Scientist: A tryptophan on a strand, with charged residues nearby, marks this site on the bacterial 23S rRNA methyltransferase RlmB. The binder is a helical miniprotein of 77 residues.

Target: MTEYLYGHHSVIECMRAGRRKIHEIFLVDPDKNPEIVSLARSQKIPLKHVEKHFIEKQVRDFKHQGIAAKVDSYSYVDFDDLDFEKTPSFIIACDSMTDPQNFGALCRSAYCFGVEAILLPKDRSVEVTPAVVATSAGACEHLKISRVVNLVRSLESLKEKGYWIFAADQKAKNKLEHLKTYDKVVVVAGSEGEGLRPLVSKCCDDSFSIPMKGNFDSLNVAQAMTIVCYELSKRGPSPLKN

Starting design: MDLEEEARRMVDEYIAEYGEDVEDPPEFAAEMLLALTAEYRRRLAATGLSPDEQEDQLIEARRHIRKFVLEWVDRRQ

This is the structural model for those sequences.
Amino acid sequence: MTEYLYGHHSVIECMRAGRRKIHEIFLVDPDKNPEIVSLARSQKIPLKHVEKHFIEKQVRDFKHQGIAAKVDSYSYVDFDDLDFEKTPSFIIACDSMTDPQNFGALCRSAYCFGVEAILLPKDRSVEVTPAVVATSAGACEHLKISRVVNLVRSLESLKEKGYWIFAADQKAKNKLEHLKTYDKVVVVAGSEGEGLRPLVSKCCDDSFSIPMKGNFDSLNVAQAMTIVCYELSKRGPSPLKN
Amino acid sequence: MDLEEEARRMVDEYIAEYGEDVEDPPEFAAEMLLALTAEYRRRLAATGLSPDEQEDQLIEARRHIRKFVLEWVDRRQ
Repeated sequence: MTEYLYGHHSVIECMRAGRRKIHEIFLVDPDKNPEIVSLARSQKIPLKHVEKHFIEKQVRDFKHQGIAAKVDSYSYVDFDDLDFEKTPSFIIACDSMTDPQNFGALCRSAYCFGVEAILLPKDRSVEVTPAVVATSAGACEHLKISRVVNLVRSLESLKEKGYWIFAADQKAKNKLEHLKTYDKVVVVAGSEGEGLRPLVSKCCDDSFSIPMKGNFDSLNVAQAMTIVCYELSKRGPSPLKN
Repeated sequence: MDLEEEARRMVDEYIAEYGEDVEDPPEFAAEMLLALTAEYRRRLAATGLSPDEQEDQLIEARRHIRKFVLEWVDRRQ
């Protein structure tokens, strides 16, 4: 099974991550893409100079930037292969998330702030598609994303691995910064209008709120998770940058 | 003794025995949760319940244990 990645960041991060086979790279203007050309040569990936029309046949998103790659399907990580011994650890569990734009933005934030893994339900959920990779600026290629048959069972298994499981709730007494107390944390992100499924909600050990001064009821889920990812990135020895 | 009271007793006894001079309450809590969950699982294995019934009861007991452990950690923050 193959698909077409498109755009500079999608293609170059796929090449850098090296986690799925790249069959061929298509460039409208190789001279404007010297890093992709260099990586393709060093990785012995076939590179083809093509007209813009060729890419447009394969990719419906007009933001392809004259760059496409034929690749294998996205390489999900089996849940049991995740590293549960690393500390501190932060895992995001998505429940009923279906919007590719929200998911792509969430992936970008997760990568930027060192999220250990993302869990998705196998059914009725977003998938890592070329559009999601593009929205994430290629971050999906570096992340450990696991598709699970039963999210409730995966969350219960994480409890046995020492994780605390939290849900966002604007009415919660505990504030987001309190979660930094714990070394192993799961945050469950729900759908934009439906919240968490009842059995998933019952798995959560507690809830937290993000303090806000404005009168809006909530943030968009991707925005909220960016704030969560940043706050939790402050756990442990962490020189974010000099 | 109902499940909630049993969970409270298990947590209180563990803290009484091992909880003196705890320097890192969240780390101690993680160790306590693993130990108490394993102990409760051993008790269930002796009951003759089916594997599915054992898992259901473990999940319920663990929610109570985790509630009391989380409350103990929160008070020490």

Colleague: That is the target's Trp164. Every residue we discuss numbered above 77 is the target's, and the rest are the binder's. The structures and binding effects, however plausible, are computed rather than measured.

Scientist: The first trial is L33I/R62M/R66Q. Leu33 rests on the target's Trp164, Arg62 pairs with Glu156 and Glu160, and Arg66 reaches Trp164, Asp205 and the Tyr163 backbone. Does the target get a stronger partner?

Colleague: No, a far weaker one is predicted, with no reliable placement. Losing the arginines' salt bridges is a likely cause.

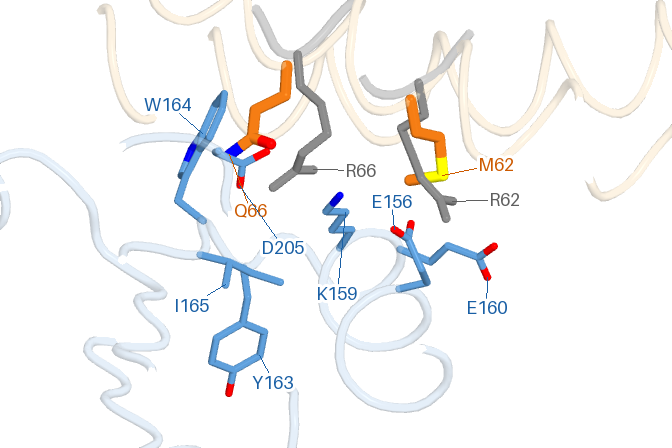
R66Q and R62M overlaid on the earlier pose, with old side chains gray, new ones orange, and target residues including Glu156, Glu160 and Asp205 blue. Here and below, any dashes link polar atoms that lie close in one sampled model; the description keeps to bonds found in a majority of the models.

Scientist: In P26S/L70I, Pro26 starts against Thr181, and Leu70 against Trp164, Tyr182, Asp205 and Asp206. How does it stack up against the running best, still the starting design?

Colleague: Behind it in predicted binding. Ser26 hydrogen-bonds to the Thr181 backbone and Ile70 adds Phe166, but binder Arg41 loses its salt bridge to Glu160 and Ile59 leaves Glu156. Those losses may outweigh the gains.

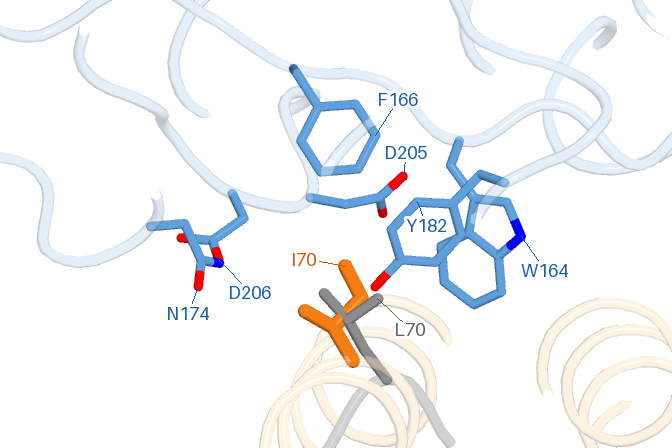
L70I among target Trp164, Phe166, Tyr182 and Asp206.

Scientist: Evaluate R62Q/R66N, which puts neutral amides where arginines pair with Glu156, Glu160 and Asp205.

Colleague: It probably underperforms the running best by a wide margin, and no convincing complex emerges. Only the arginines change, so at least one seems essential, plausibly for its charge and reach.

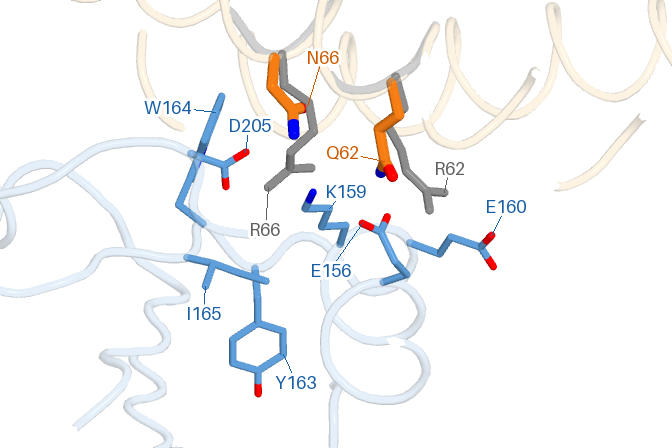
R62Q and R66N on the earlier pose, near target Glu156, Glu160 and Asp205.

Scientist: L33Q/L70I replaces two leucines that touch Trp164. Does it leave binding intact?

Colleague: Yes, and predicted binding improves greatly, making this the running best. Both new residues stay on Trp164, Gln33 hydrogen-bonds to the Lys159 backbone, and binder Leu34 meets Glu160. Since L70I also appears in an earlier losing pair, glutamine may be what helps, by combining packing with a polar tip, but neither mutation is tested alone.

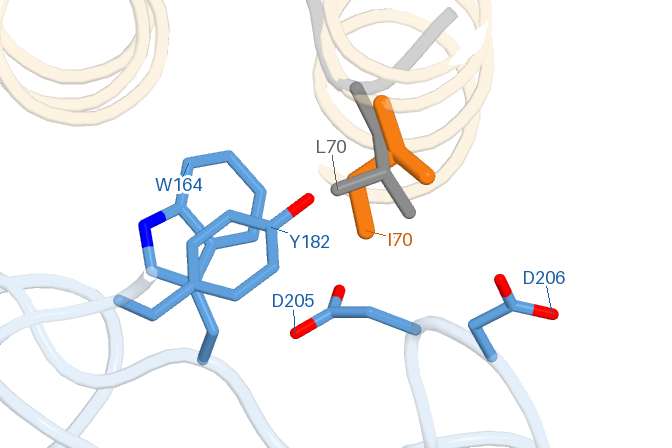
L70I beside target Trp164, Tyr182, Asp205 and Asp206.

Scientist: In E27D/D56E/R66Y, neither acid has a lasting target contact, while Arg66 pairs with Asp205. Is this a stronger partner?

Colleague: No, it is expected to be much weaker, and it finds no settled position. Tyrosine could pack against Trp164 but cannot form the salt bridge, which may be the problem.

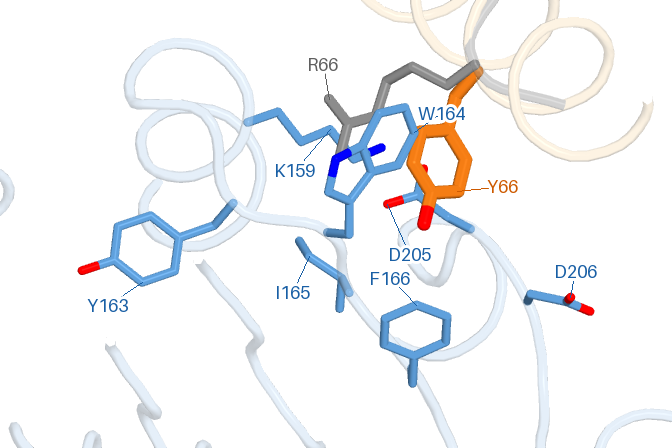
R66Y on the earlier pose, near target Tyr163, Trp164 and Asp205.

Scientist: P26S/A30N changes Pro26, now on Thr181 and Tyr182, and Ala30, which grazes Trp164. How does it compare on binding?

Colleague: It is predicted to come out ahead and becomes the running best. Ser26 hydrogen-bonds to the Asp183 backbone, and Asn30 lies against Gly162. Small polar side chains may suit the accessible backbone of these loops, though the earlier P26S trial shows that serine guarantees nothing.

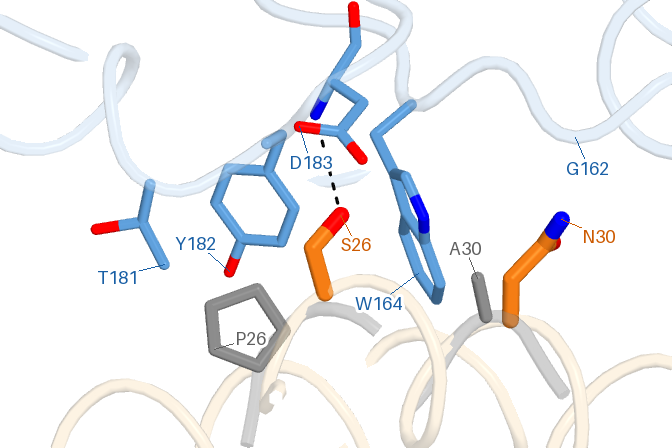
P26S and A30N with target Gly162, Trp164 and Asp183.

Scientist: Assess R63W/R66Y/V73F. Arg63 pairs with Glu156 but sits near Lys159 and Lys202, Arg66 holds Asp205, and Val73 touches Tyr182.

Colleague: It probably falls far short of the running best, with no dependable docking. Two salt bridges are given up, and three added rings may crowd the interface.

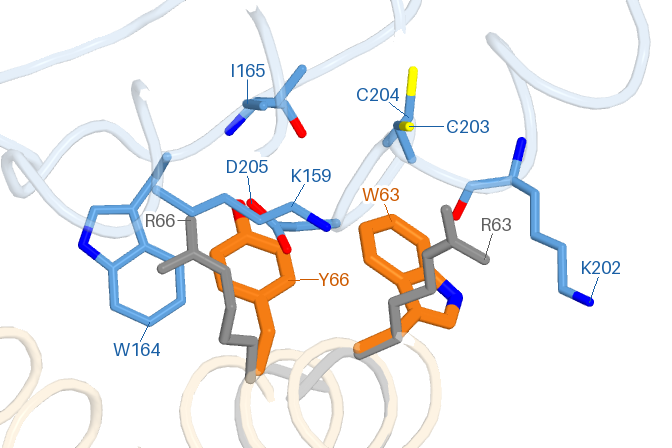
R63W and R66Y on the earlier pose, near target Lys159, Lys202 and Asp205.

Scientist: Does binding survive R63Q/R66L, which replaces those same partners of Glu156 and Asp205 with smaller residues?

Colleague: No, modelled binding is severely impaired and the placement is uncertain. Bulk is an unlikely explanation here, which points toward lost arginine interactions.

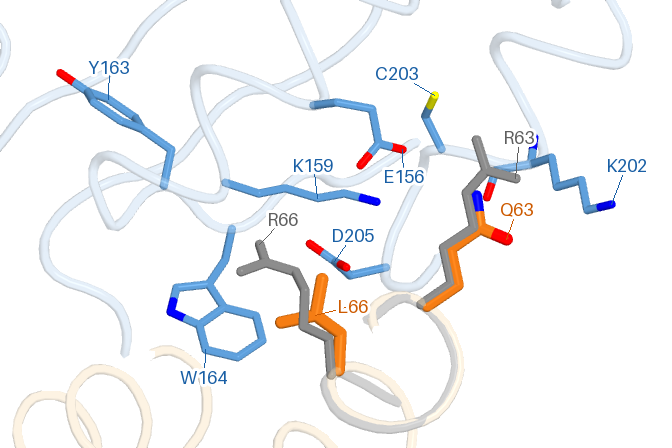
R63Q and R66L on the earlier pose, near target Glu156, Lys202 and Asp205.

Scientist: In L34F/E60D/R63A, Leu34 touches Glu160, Glu60 pairs with Lys202, and Arg63 lies among Glu156 and the two lysines. Does the target gain a stronger partner?

Colleague: Yes, a stronger one by prediction, and this becomes the running best. Phe34 covers Glu160 and Gly162, while Asp60 and Ala63 make no persistent contact. Broader packing and less repulsion from the lysines may repay the lost salt bridges. Arg63, at least, appears dispensable.

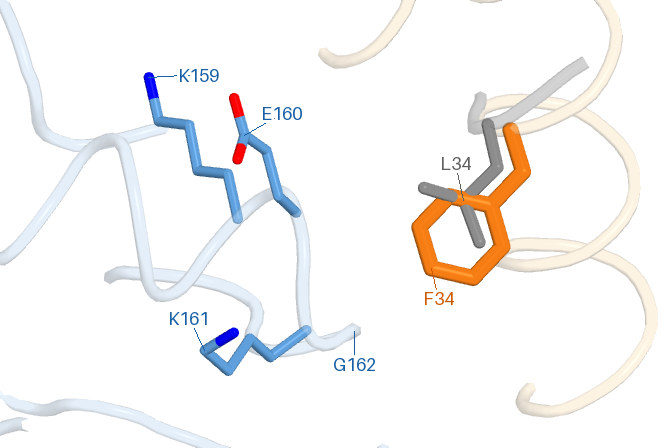
L34F beside target Lys159, Glu160, Lys161 and Gly162.

Scientist: Take S26Y/F34Y/Q77A. Ser26 touches Tyr182 and bonds to the Asp183 backbone, Phe34 covers Glu160 and Gly162, and Gln77 brushes His178 and Thr181. Where does it stand?

Colleague: Behind the running best in computed binding. Both tyrosines hydrogen-bond to the Gly162 backbone, while Asn30 loses its own bond there and the Asp183 bond disappears. The new bonds may simply displace better ones.

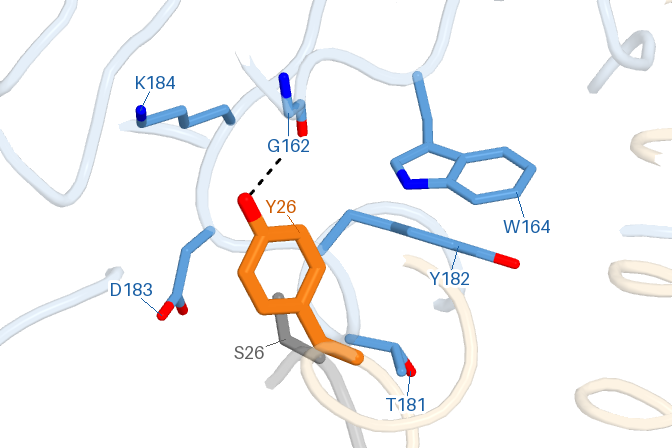
S26Y among target Gly162, Trp164, Tyr182 and Asp183.

Scientist: Evaluate N30I/R62K/V73A. Asn30 hydrogen-bonds to Trp164 and the Gly162 backbone, Arg62 bridges Glu156 and Glu160, and Val73 rests on Thr181 and Tyr182.

Colleague: It probably underperforms badly, with no trustworthy bound arrangement. Isoleucine cannot make asparagine's side-chain bonds, alanine offers less packing, and lysine keeps the charge without arginine's forked tip. Any of these could contribute.

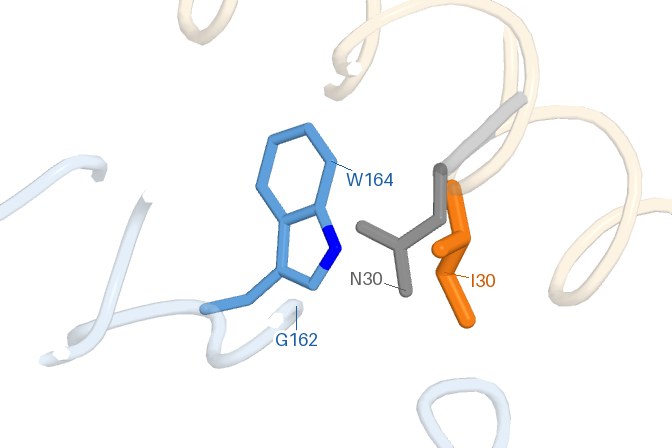
N30I on the earlier pose, beside target Gly162 and Trp164.

Scientist: P25S/R66Y changes a proline that only skims Thr181 and the arginine on Trp164 and Asp205. Is binding preserved?

Colleague: No, it is predicted to suffer heavily, and no clear binding mode appears. Arg66 is the likelier cause, although losing proline could also loosen the binder's backbone.

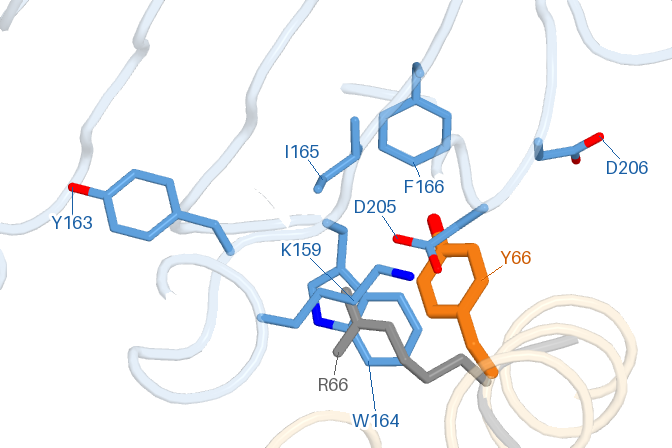
R66Y on the earlier pose, among target Lys159, Trp164 and Asp205.

Scientist: In R66Q/V69I/D74E, Arg66 and Val69 both touch Trp164, and Asp74 hydrogen-bonds to Asn174 near Asp206. Would that make a stronger partner?

Colleague: No, a far weaker one is expected, with no well-defined complex. The other two mutations are conservative, so suspicion again falls on replacing Arg66.

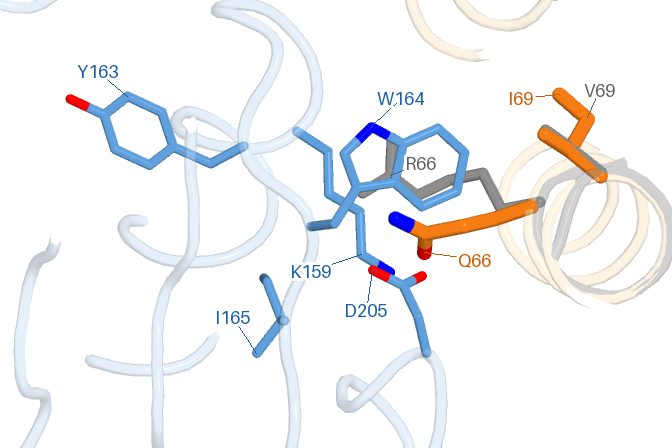
R66Q and V69I on the earlier pose, near target Trp164 and Asp205.

Scientist: With Gln33 now simply lying on Trp164, and Phe34 on Glu160 and Gly162, how does Q33Y/F34H stack up?

Colleague: Its predicted binding trails the running best. Tyr33 keeps Trp164 and hydrogen-bonds to Glu160, but His34 misses Gly162 and binder Ile59 leaves Glu156. The lost packing may matter more than the added bond.

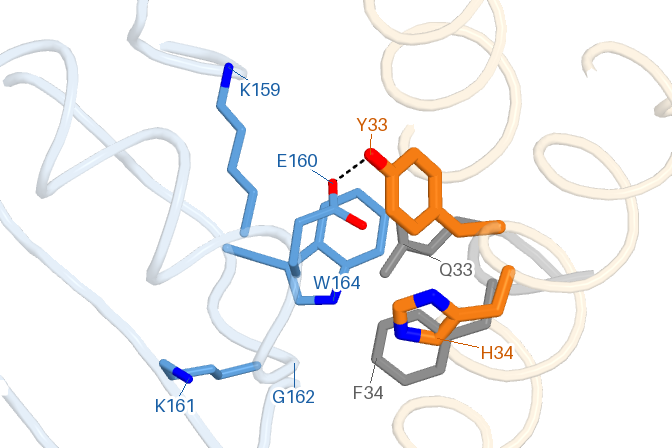
Q33Y and F34H with target Glu160, Gly162 and Trp164.

Scientist: Assess Q33M/R66Q. Both original residues lean on Trp164, and Arg66 also bonds to Asp205 and the Tyr163 backbone.

Colleague: It probably does far worse than the running best, and cannot be placed with confidence. Glutamine is shorter than arginine and uncharged, so it presumably cannot maintain that network.

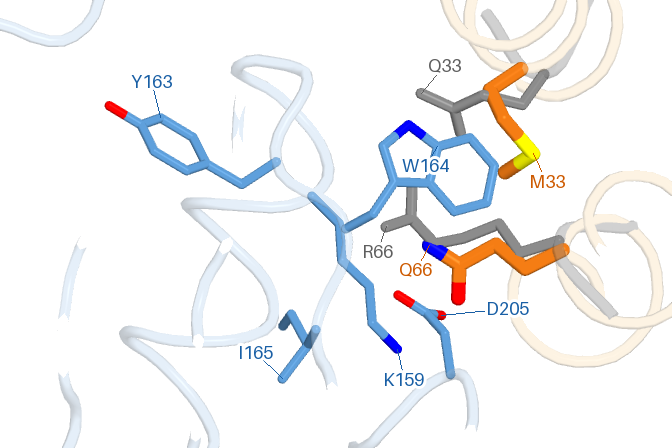
Q33M and R66Q on the earlier pose, near target Tyr163, Trp164 and Asp205.

Scientist: S26D/N30Y replaces the serine bonded to Asp183 and the asparagine bonded to Gly162 and Trp164. Does binding hold up?

Colleague: No, computed binding drops sharply, with no credible pose even though Arg62 and Arg66 remain. Asp26 may be repelled by Asp183, and tyrosine may be too large at position 30.

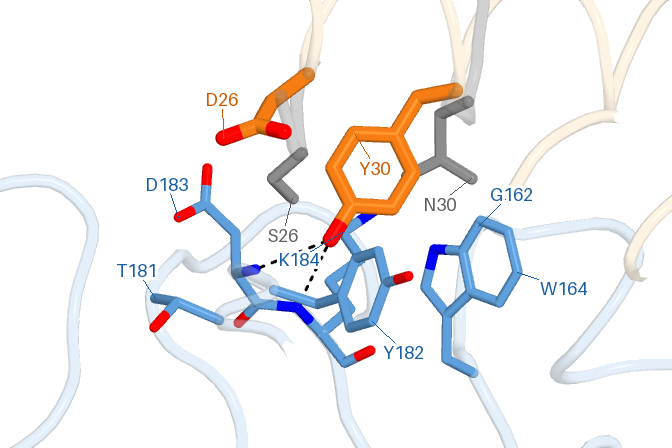
S26D and N30Y with target Gly162, Trp164 and Asp183.

Scientist: F34M/E55I changes the ring on Glu160 and Gly162, along with a glutamate near the like-charged Glu160. Does the target get a stronger partner?

Colleague: No, a much weaker one is predicted. Met34 only grazes the stretch from Lys159 to Gly162, and Ile55 has no lasting contact, though binder Asp60 gains a salt bridge to Lys202. Losing the ring's packing may hurt, but the contacts do not fully explain so large a drop.

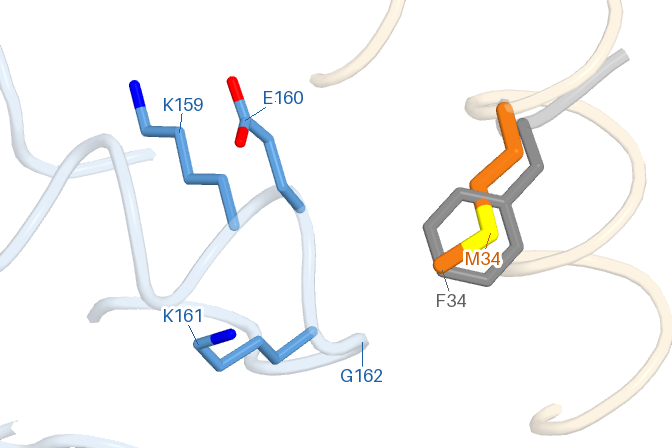
F34M beside target Lys159, Glu160, Lys161 and Gly162.

Scientist: Which design is best overall?

Colleague: The one carrying P26S/A30N/L33Q/L34F/E60D/R63A/L70I. It is predicted to bind far better than the start, with a confidently modelled interface.

Its sequence: MDLEEEARRMVDEYIAEYGEDVEDPSEFANEMQFALTAEYRRRLAATGLSPDEQEDQLIDARAHIRKFVIEWVDRRQ

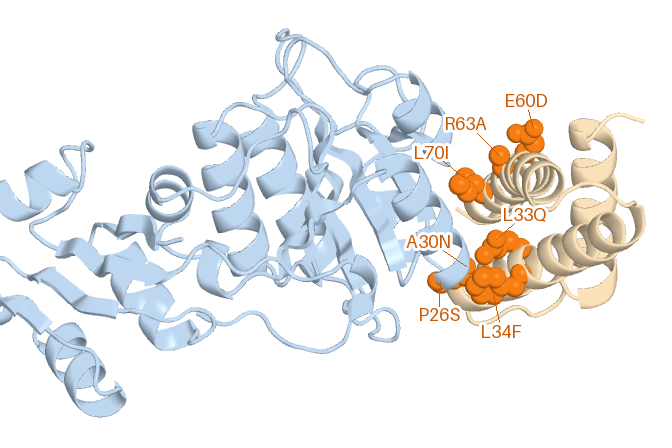
The whole final complex, with the target pale blue, the binder pale orange, and side chains that differ from the start as orange spheres.

Scientist: What does this target want from a binder?

Colleague: The predictions favor arginine at binder position 62, bridging the target's Glu156 and Glu160, and at 66, linking Asp205, Trp164 and the Tyr163 backbone. Every trial replacing either fares far worse, though none changes one alone. They also favor packing around Trp164 from Gln33, Val69 and Ile70, with Val73 on Thr181 and Tyr182. Along the target's loops, the favored residues are small hydrogen-bonding ones, Ser26 and Asn30, together with a nonpolar ring, Phe34, over Glu160 and Gly162. Position 63, near the target's lysines, can be small and neutral.

The predictions argue against large rings at 26 and 30, an acid at 26, and polar rings or a flexible chain at 34, although those lessons all come from combined mutations. They also caution against adding a hydrogen bond at the expense of existing contacts.